A phenylalanine on one strand of the target, flanked by an isoleucine, an arginine and a lysine, marked the site examined here: a hydrophobic patch with positive charge at its edges. The target was a ubiquitin-like protein from Momordica charantia, and the binder was a helical miniprotein of 93 residues. All structures were computed, and the effect of every edit was judged from a prediction of the interface, not from measurement.

Target sequence: MASSIPSYETSESISIGAVIKAVQALPDMDEDFILDACDFLQNPQNGEIFMALAPKLRKRWLLRNLPRPGQMKINFQTVCGKRFGLEVLASDTVEVVKAKIEGKEGYPPEKQRLFYGGVQLEGATTLAECRVTPGSELKIILPKCGGH

Starting binder sequence: GEEEEEEEEKEELKFRMSNLINIIKEFVKEYGREELIEEIDKMEKYLILEKPKALEKAIKKFEKELSEYSEEERMPVEFILEELKKNVKLLNQ

Folding the sequences together gives this model.
Amino acid sequence: MASSIPSYETSESISIGAVIKAVQALPDMDEDFILDACDFLQNPQNGEIFMALAPKLRKRWLLRNLPRPGQMKINFQTVCGKRFGLEVLASDTVEVVKAKIEGKEGYPPEKQRLFYGGVQLEGATTLAECRVTPGSELKIILPKCGGH
Amino acid sequence: GEEEEEEEEKEELKFRMSNLINIIKEFVKEYGREELIEEIDKMEKYLILEKPKALEKAIKKFEKELSEYSEEERMPVEFILEELKKNVKLLNQ
């Protein structure tokens, strides 16, 4: 009876419920990532691949292939007209975004004032909470314009 | 109710305007332009006292004084001032 383990129909017929359970079983996942993974895996091709992977590979595969939850490119413009893009996560806080800007452009985070839609972005809020979307144009205000 | 929601929106607007005024103040202090602080303090005063016409006048006077300074200092502050002016218009509505 070595092969008596039922060939559970889940390998041939992927249910949303089974996918959701498998995602929730992954170790060290925050709730927002779990929800984004479920959305990504609703695509049947993605769900089939995920469920076909050995359980130990599922988390790594998601981290590599999930368009990181809310990953997007956004654009910044200084008042002097300099423009640059930045790869961010919708779950990034404004504080994290400022650190990423420092890494790319060299502007100290404490000097940065970020605006979107006429509203200054608060350091502890996430880009998702600010309703920032892919391709959004943000302003970055520094104490001195043109300080090349 | 509806009145409470309108009051909450008004208080949020005033909080954002106060933050904009503080940014201006921080920038001019960094520039070493202490002579401009008095006019910035008037903006904050008139915001707290809910005197939007006096606030508009203080903004215009500050803009005139600011025009005598370098472009590198003016442009960031002028951007913040334009955002502040939009909020003053909303507060008057």

Binder helices 1 and 4 formed the initial interface. L20, F79 and I80 gathered around that phenylalanine, target F115, while E26 and E30 paired with target R113 and K111. Y31, E72, M75 and P76 met the target's P143 to C145 stretch. Each mutant was compared with the parent, the best design up to that point.

The edit E78L left predicted binding essentially unchanged and was not kept. Neither glutamate nor leucine at this helix 4 position made a lasting contact, so the added hydrophobic surface apparently had nothing to bury against.

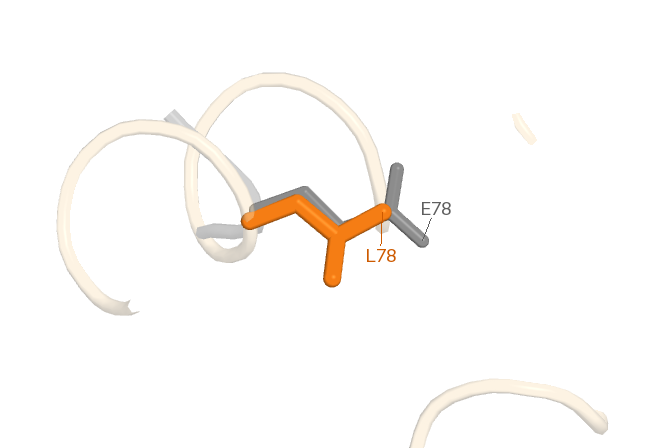
Binder edit E78L, with no target residue near enough to draw; close-ups show the old side chain in gray, the new in orange and target residues in blue. In every panel, a dashed line is a polar contact in that particular model; some don't hold up in repeat predictions, and the text doesn't count them.

A mutant combining E9M, F15Y, L20A and P76D was a better predicted binder and became the parent. The binder shifted on the target. L20 had rested on target F115, whereas the smaller A20 lay against target G118 and made a backbone hydrogen bond with it. Y15 reached target V119, which F15 had not, and position 9 stayed clear of the interface. P76 had packed against target V79 and P143 to C145, but D76 only grazed V79 and I141.

Elsewhere, binder E12 gained a salt bridge to target R131, and R16 and N19 gained contacts with target G117 and V119. Binder F27 left target L142 and P143, and E30 lost its bridge to K111. The small alanine may have let helix 1 approach the target's glycine loop, although no single edit could be credited.

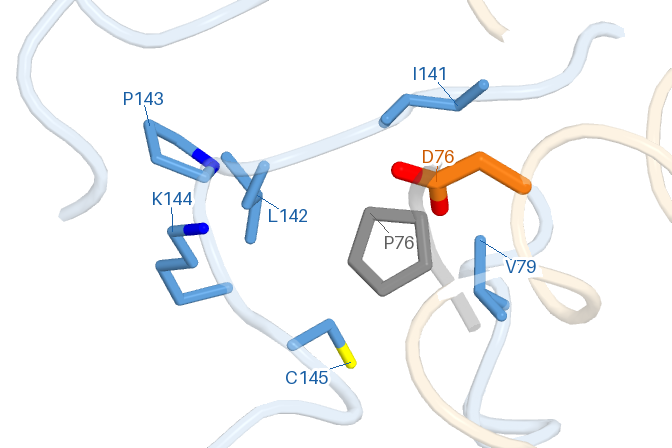
P76D with target V79, I141 and P143 to C145.

Together, A20K, I23L, F79M and I80D were predicted to weaken binding severely, and no reliable pose emerged. In the parent, binder I23 and I80 touched target F115, and I80 also met I141. Binder F79 lay among target Q77, T78, V79, K139 and I141, with a backbone hydrogen bond involving K139. An aspartate on the hydrophobic patch, or a long lysine where A20 approached the target backbone, could each have been costly.

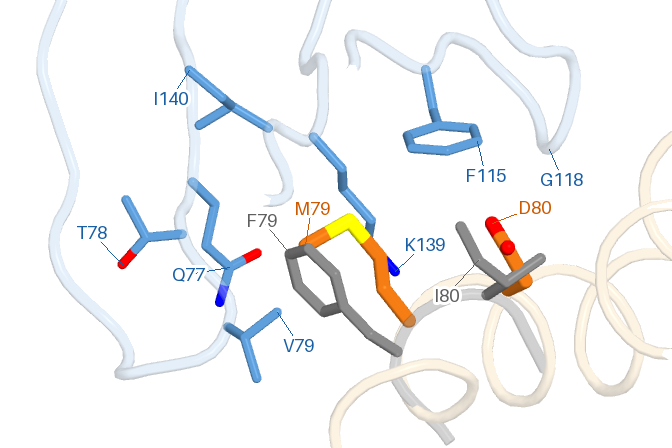
F79M and I80D, overlaid on the parent's pose, with target V79, F115 and K139.

With D76N and I80A, the modelled interface deteriorated sharply, leaving the binder's placement uncertain. Since D76 had made only glancing contact, the likelier cause was the alanine, too short to cover target F115 and I141 as isoleucine had. The lost charge at position 76 might also have mattered.

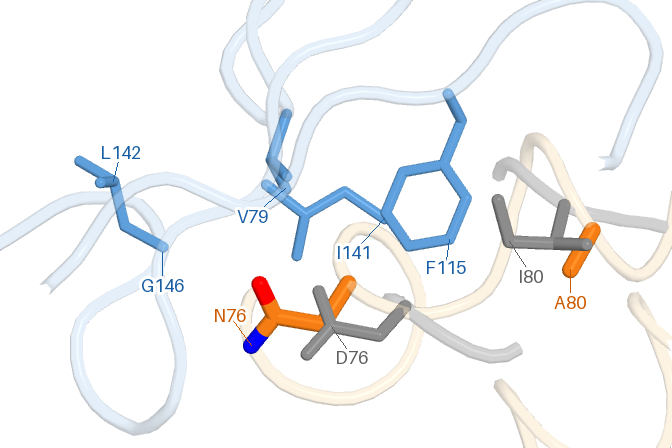
D76N and I80A with target V79, F115 and I141.

The E83A and N87L mutant was expected to be a much weaker binder and had no dependable pose. Binder E83 had formed a salt bridge with target K139 and packed against G117 and G118, while N87 had just brushed G117. Alanine could not keep the bridge, a plausible cause, though the leucine's effect was not separated.

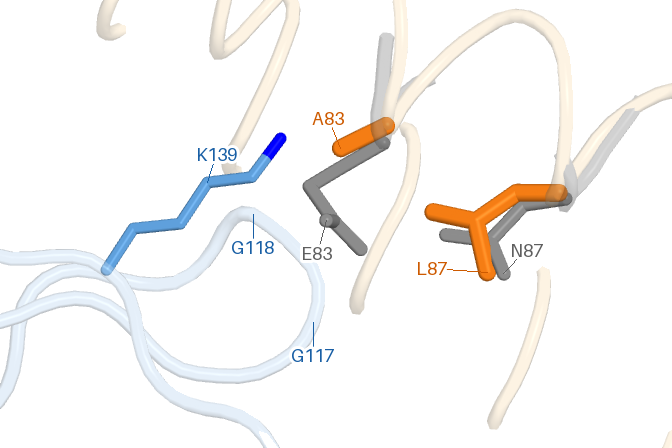
E83A and N87L, overlaid on the parent's pose, with target G117, G118 and K139.

E82K alone was predicted to impair binding greatly. Binder E82 had also paired with target K139, and with lysine in its place the complex could not be modelled with confidence. Reversing the charge presumably turned attraction into repulsion.

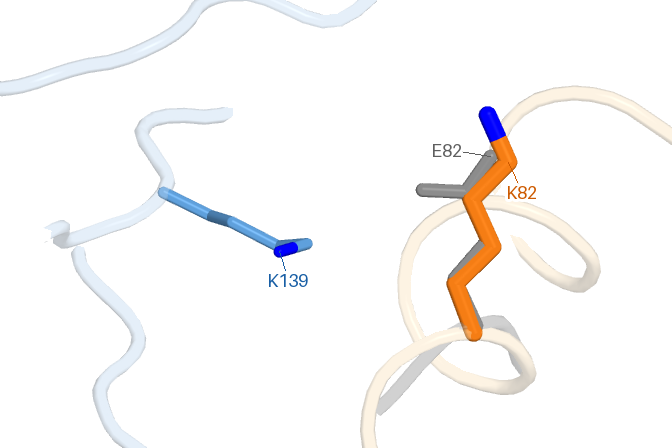
E82K with target K139.

Y15W with F79W gave a far poorer predicted binder, without a settled pose. Binder Y15 had leaned on target V119, and F79 had fitted among several residues between target Q77 and I141. Both positions stayed aromatic, suggesting that ring size and shape mattered at one or both.

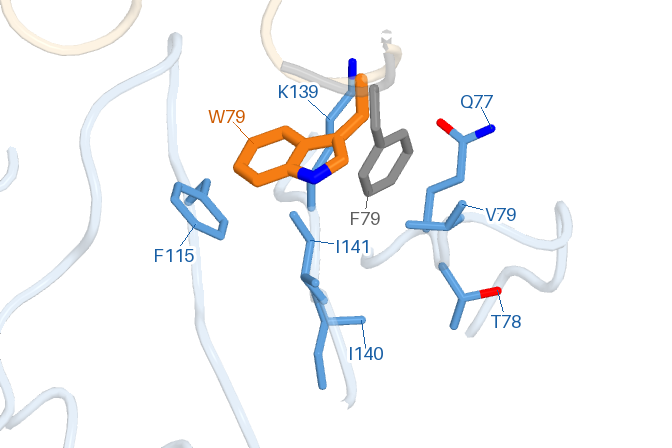
F79W, overlaid on the parent's pose, with target Q77, T78, V79, K139 and I141.

The modelled interface also deteriorated badly with R16W, D76L, F79L and E83D, and no trustworthy arrangement remained. Binder R16 had lain along target G117 and V119, where a rigid indole might fit less easily than a flexible arginine. The other edits altered the light contact of D76, the packing of F79 and the side chain paired with target K139, so the loss could not be assigned.

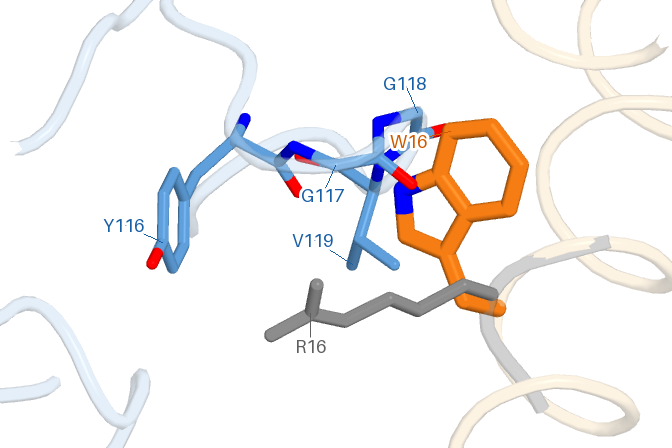
R16W, overlaid on the parent's pose, with target Y116 to V119.

Y15E and E82Q together were predicted to weaken binding markedly, again with no firm pose. Glutamate put a charge where a ring had covered target V119, and glutamine removed a charge that had paired with target K139. If the latter was responsible, a polar but neutral side chain was not enough at binder position 82.

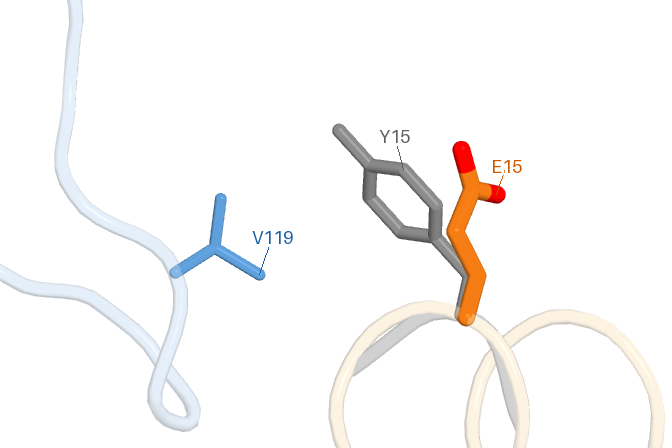
Y15E, overlaid on the parent's pose, with target V119.

A mutant carrying E12N, F27W, D76R and E82K was expected to bind far more weakly and could not be placed reliably. It removed the acid paired with target R131, enlarged the ring resting on target R113 and I141, and brought more positive charge to a basic surface. E82K had been enough for a large predicted loss by itself, so little could be learned about its companions.

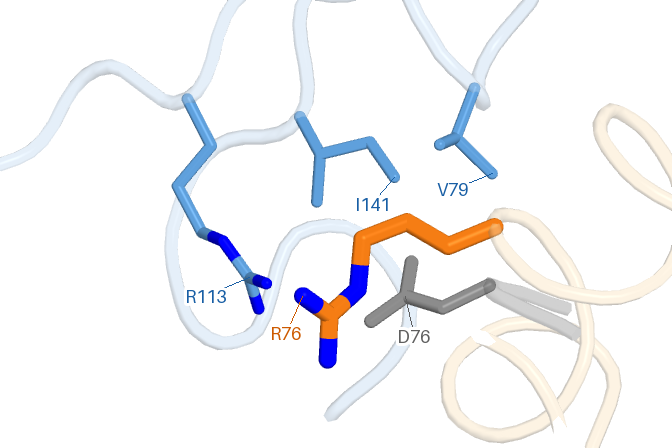
D76R, overlaid on the parent's pose, with target V79, R113 and I141.

The single edit E83S produced a much poorer predicted binder whose pose was unresolved. Serine, short and uncharged, could not replace the glutamate's salt bridge to target K139 or readily match its packing on G117 and G118. This showed that position 83 mattered in its own right.

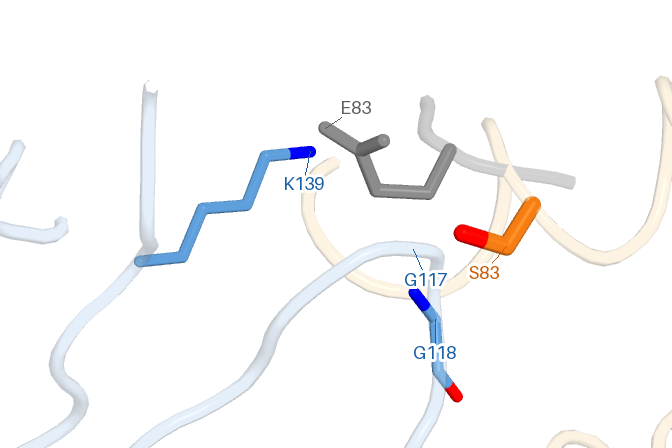
E83S with target G117, G118 and K139.

G1S with N87F was predicted to strengthen binding, and both edits were carried forward. Binder position 1 made no lasting contact before or after. At position 87, the asparagine's faint touch on target G117 became full packing by phenylalanine. Binder R16 gained hydrogen bonds to the backbone of target Y116 and G117, while E83 lost contact with G117. Glycine leaves its backbone exposed for a flat ring to lie on, making F87 the likelier contributor, though it was not tested alone.

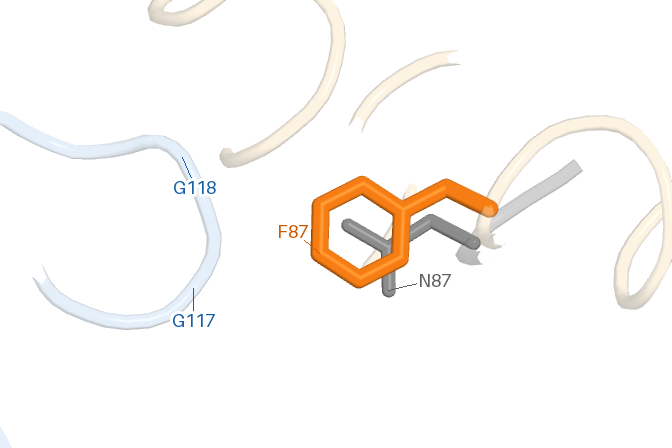
N87F with target G117 and G118.

In this new parent, E71N and F79L were predicted to impair binding heavily, and the pose became uncertain. Binder E71 had no steady partner on the target, which pointed to the loss of F79. Leucine is hydrophobic but probably could not reproduce the ring's broad contact with target Q77 to V79, K139 and I141.

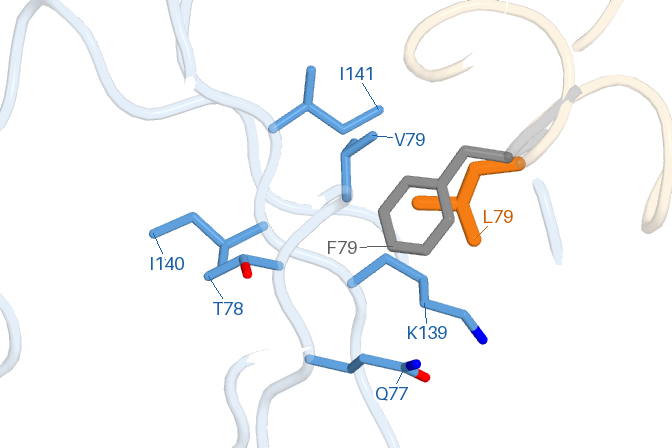
F79L with target Q77, T78, V79, K139 and I141.

With E83D alone, the modelled interface improved, and this mutant became the parent. Aspartate kept the salt bridge to target K139 while giving up the glutamate's packing on G118. Set beside the serine and alanine mutants, this suggested that charge mattered more than length. The edit had appeared earlier in a much poorer predicted binder, but with other edits and a different parent. The contacts did not explain why the shorter acid was preferred.

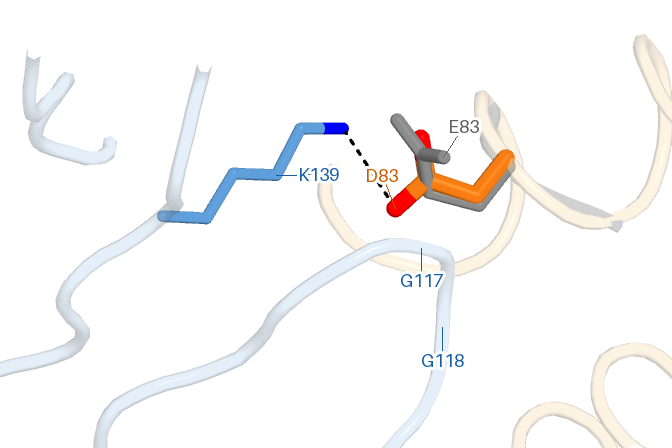
E83D with target G117, G118 and K139.

The combination of E12R, E71D, D76E and F87Y was expected to be a far weaker binder. Y87 added hydrogen bonds to the backbone of target G117 and G118 and packed on both, E76 touched target I141 as D76 by then did, and position 71 remained out of contact. However, R12 lost the salt bridge to target R131. Helix 1 also lost the Y15 contact with target V119, the R16 hydrogen bond to Y116 and the E26 bridge to R113. Charge reversal at position 12 may have loosened that helix, outweighing any local gain.

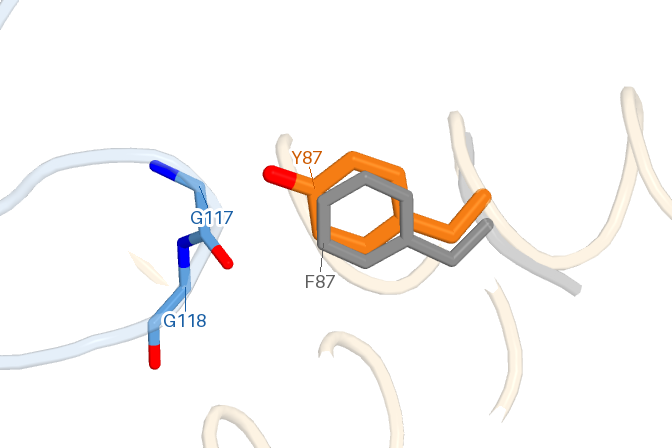
F87Y with target G117 and G118.

E72K, F79I, I80L and E82D yielded a much poorer predicted binder with no convincing pose. Binder E72 had no steady contact in the parent. The other edits reshaped the side chains covering target V79, F115 and I141 and shortened an acid paired with K139. Conservative as these three looked, the site may have demanded a closer fit than they offered.

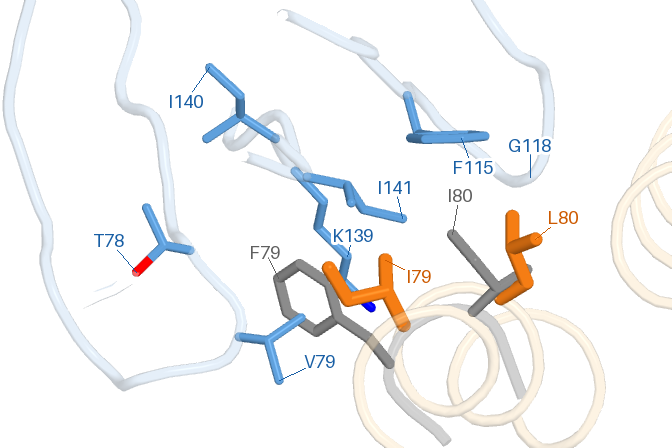
F79I and I80L with target V79, F115, K139 and I141.

The best design overall was the E83D mutant, which also carried G1S, E9M, F15Y, L20A, P76D and N87F. It was a far better predicted binder than the starting design, and its interface was modelled with confidence.

Final binder sequence: SEEEEEEEMKEELKYRMSNAINIIKEFVKEYGREELIEEIDKMEKYLILEKPKALEKAIKKFEKELSEYSEEERMDVEFILEDLKKFVKLLNQ

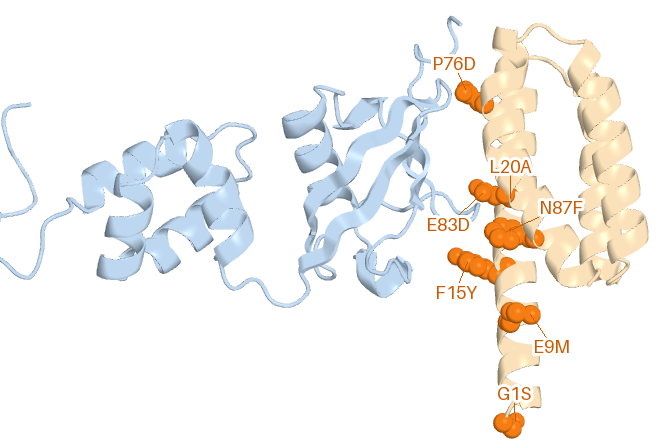
The final complex, with the target in pale blue, the binder in pale orange and side chains differing from the start as orange spheres.

The predictions favored a hydrophobic center, with binder I23, F27, F79 and I80 covering target V79, F115 and I141. Every mutant that replaced F79 or I80 fared badly, although each carried other edits. Around this center they favored acids facing the target's basic residues: most clearly E82 and D83 at K139, and also E12 at R131 and E26 and E30 at R113. Along the target's G117 to V119 loop, the preferred design had a small residue at binder position 20, rings at 15 and 87, and R16 bonding to the backbone. The changes to avoid were removing or reversing the negative charges near target K139 and, less certainly, reversing the one near R131 or changing the size or polarity of the central side chains.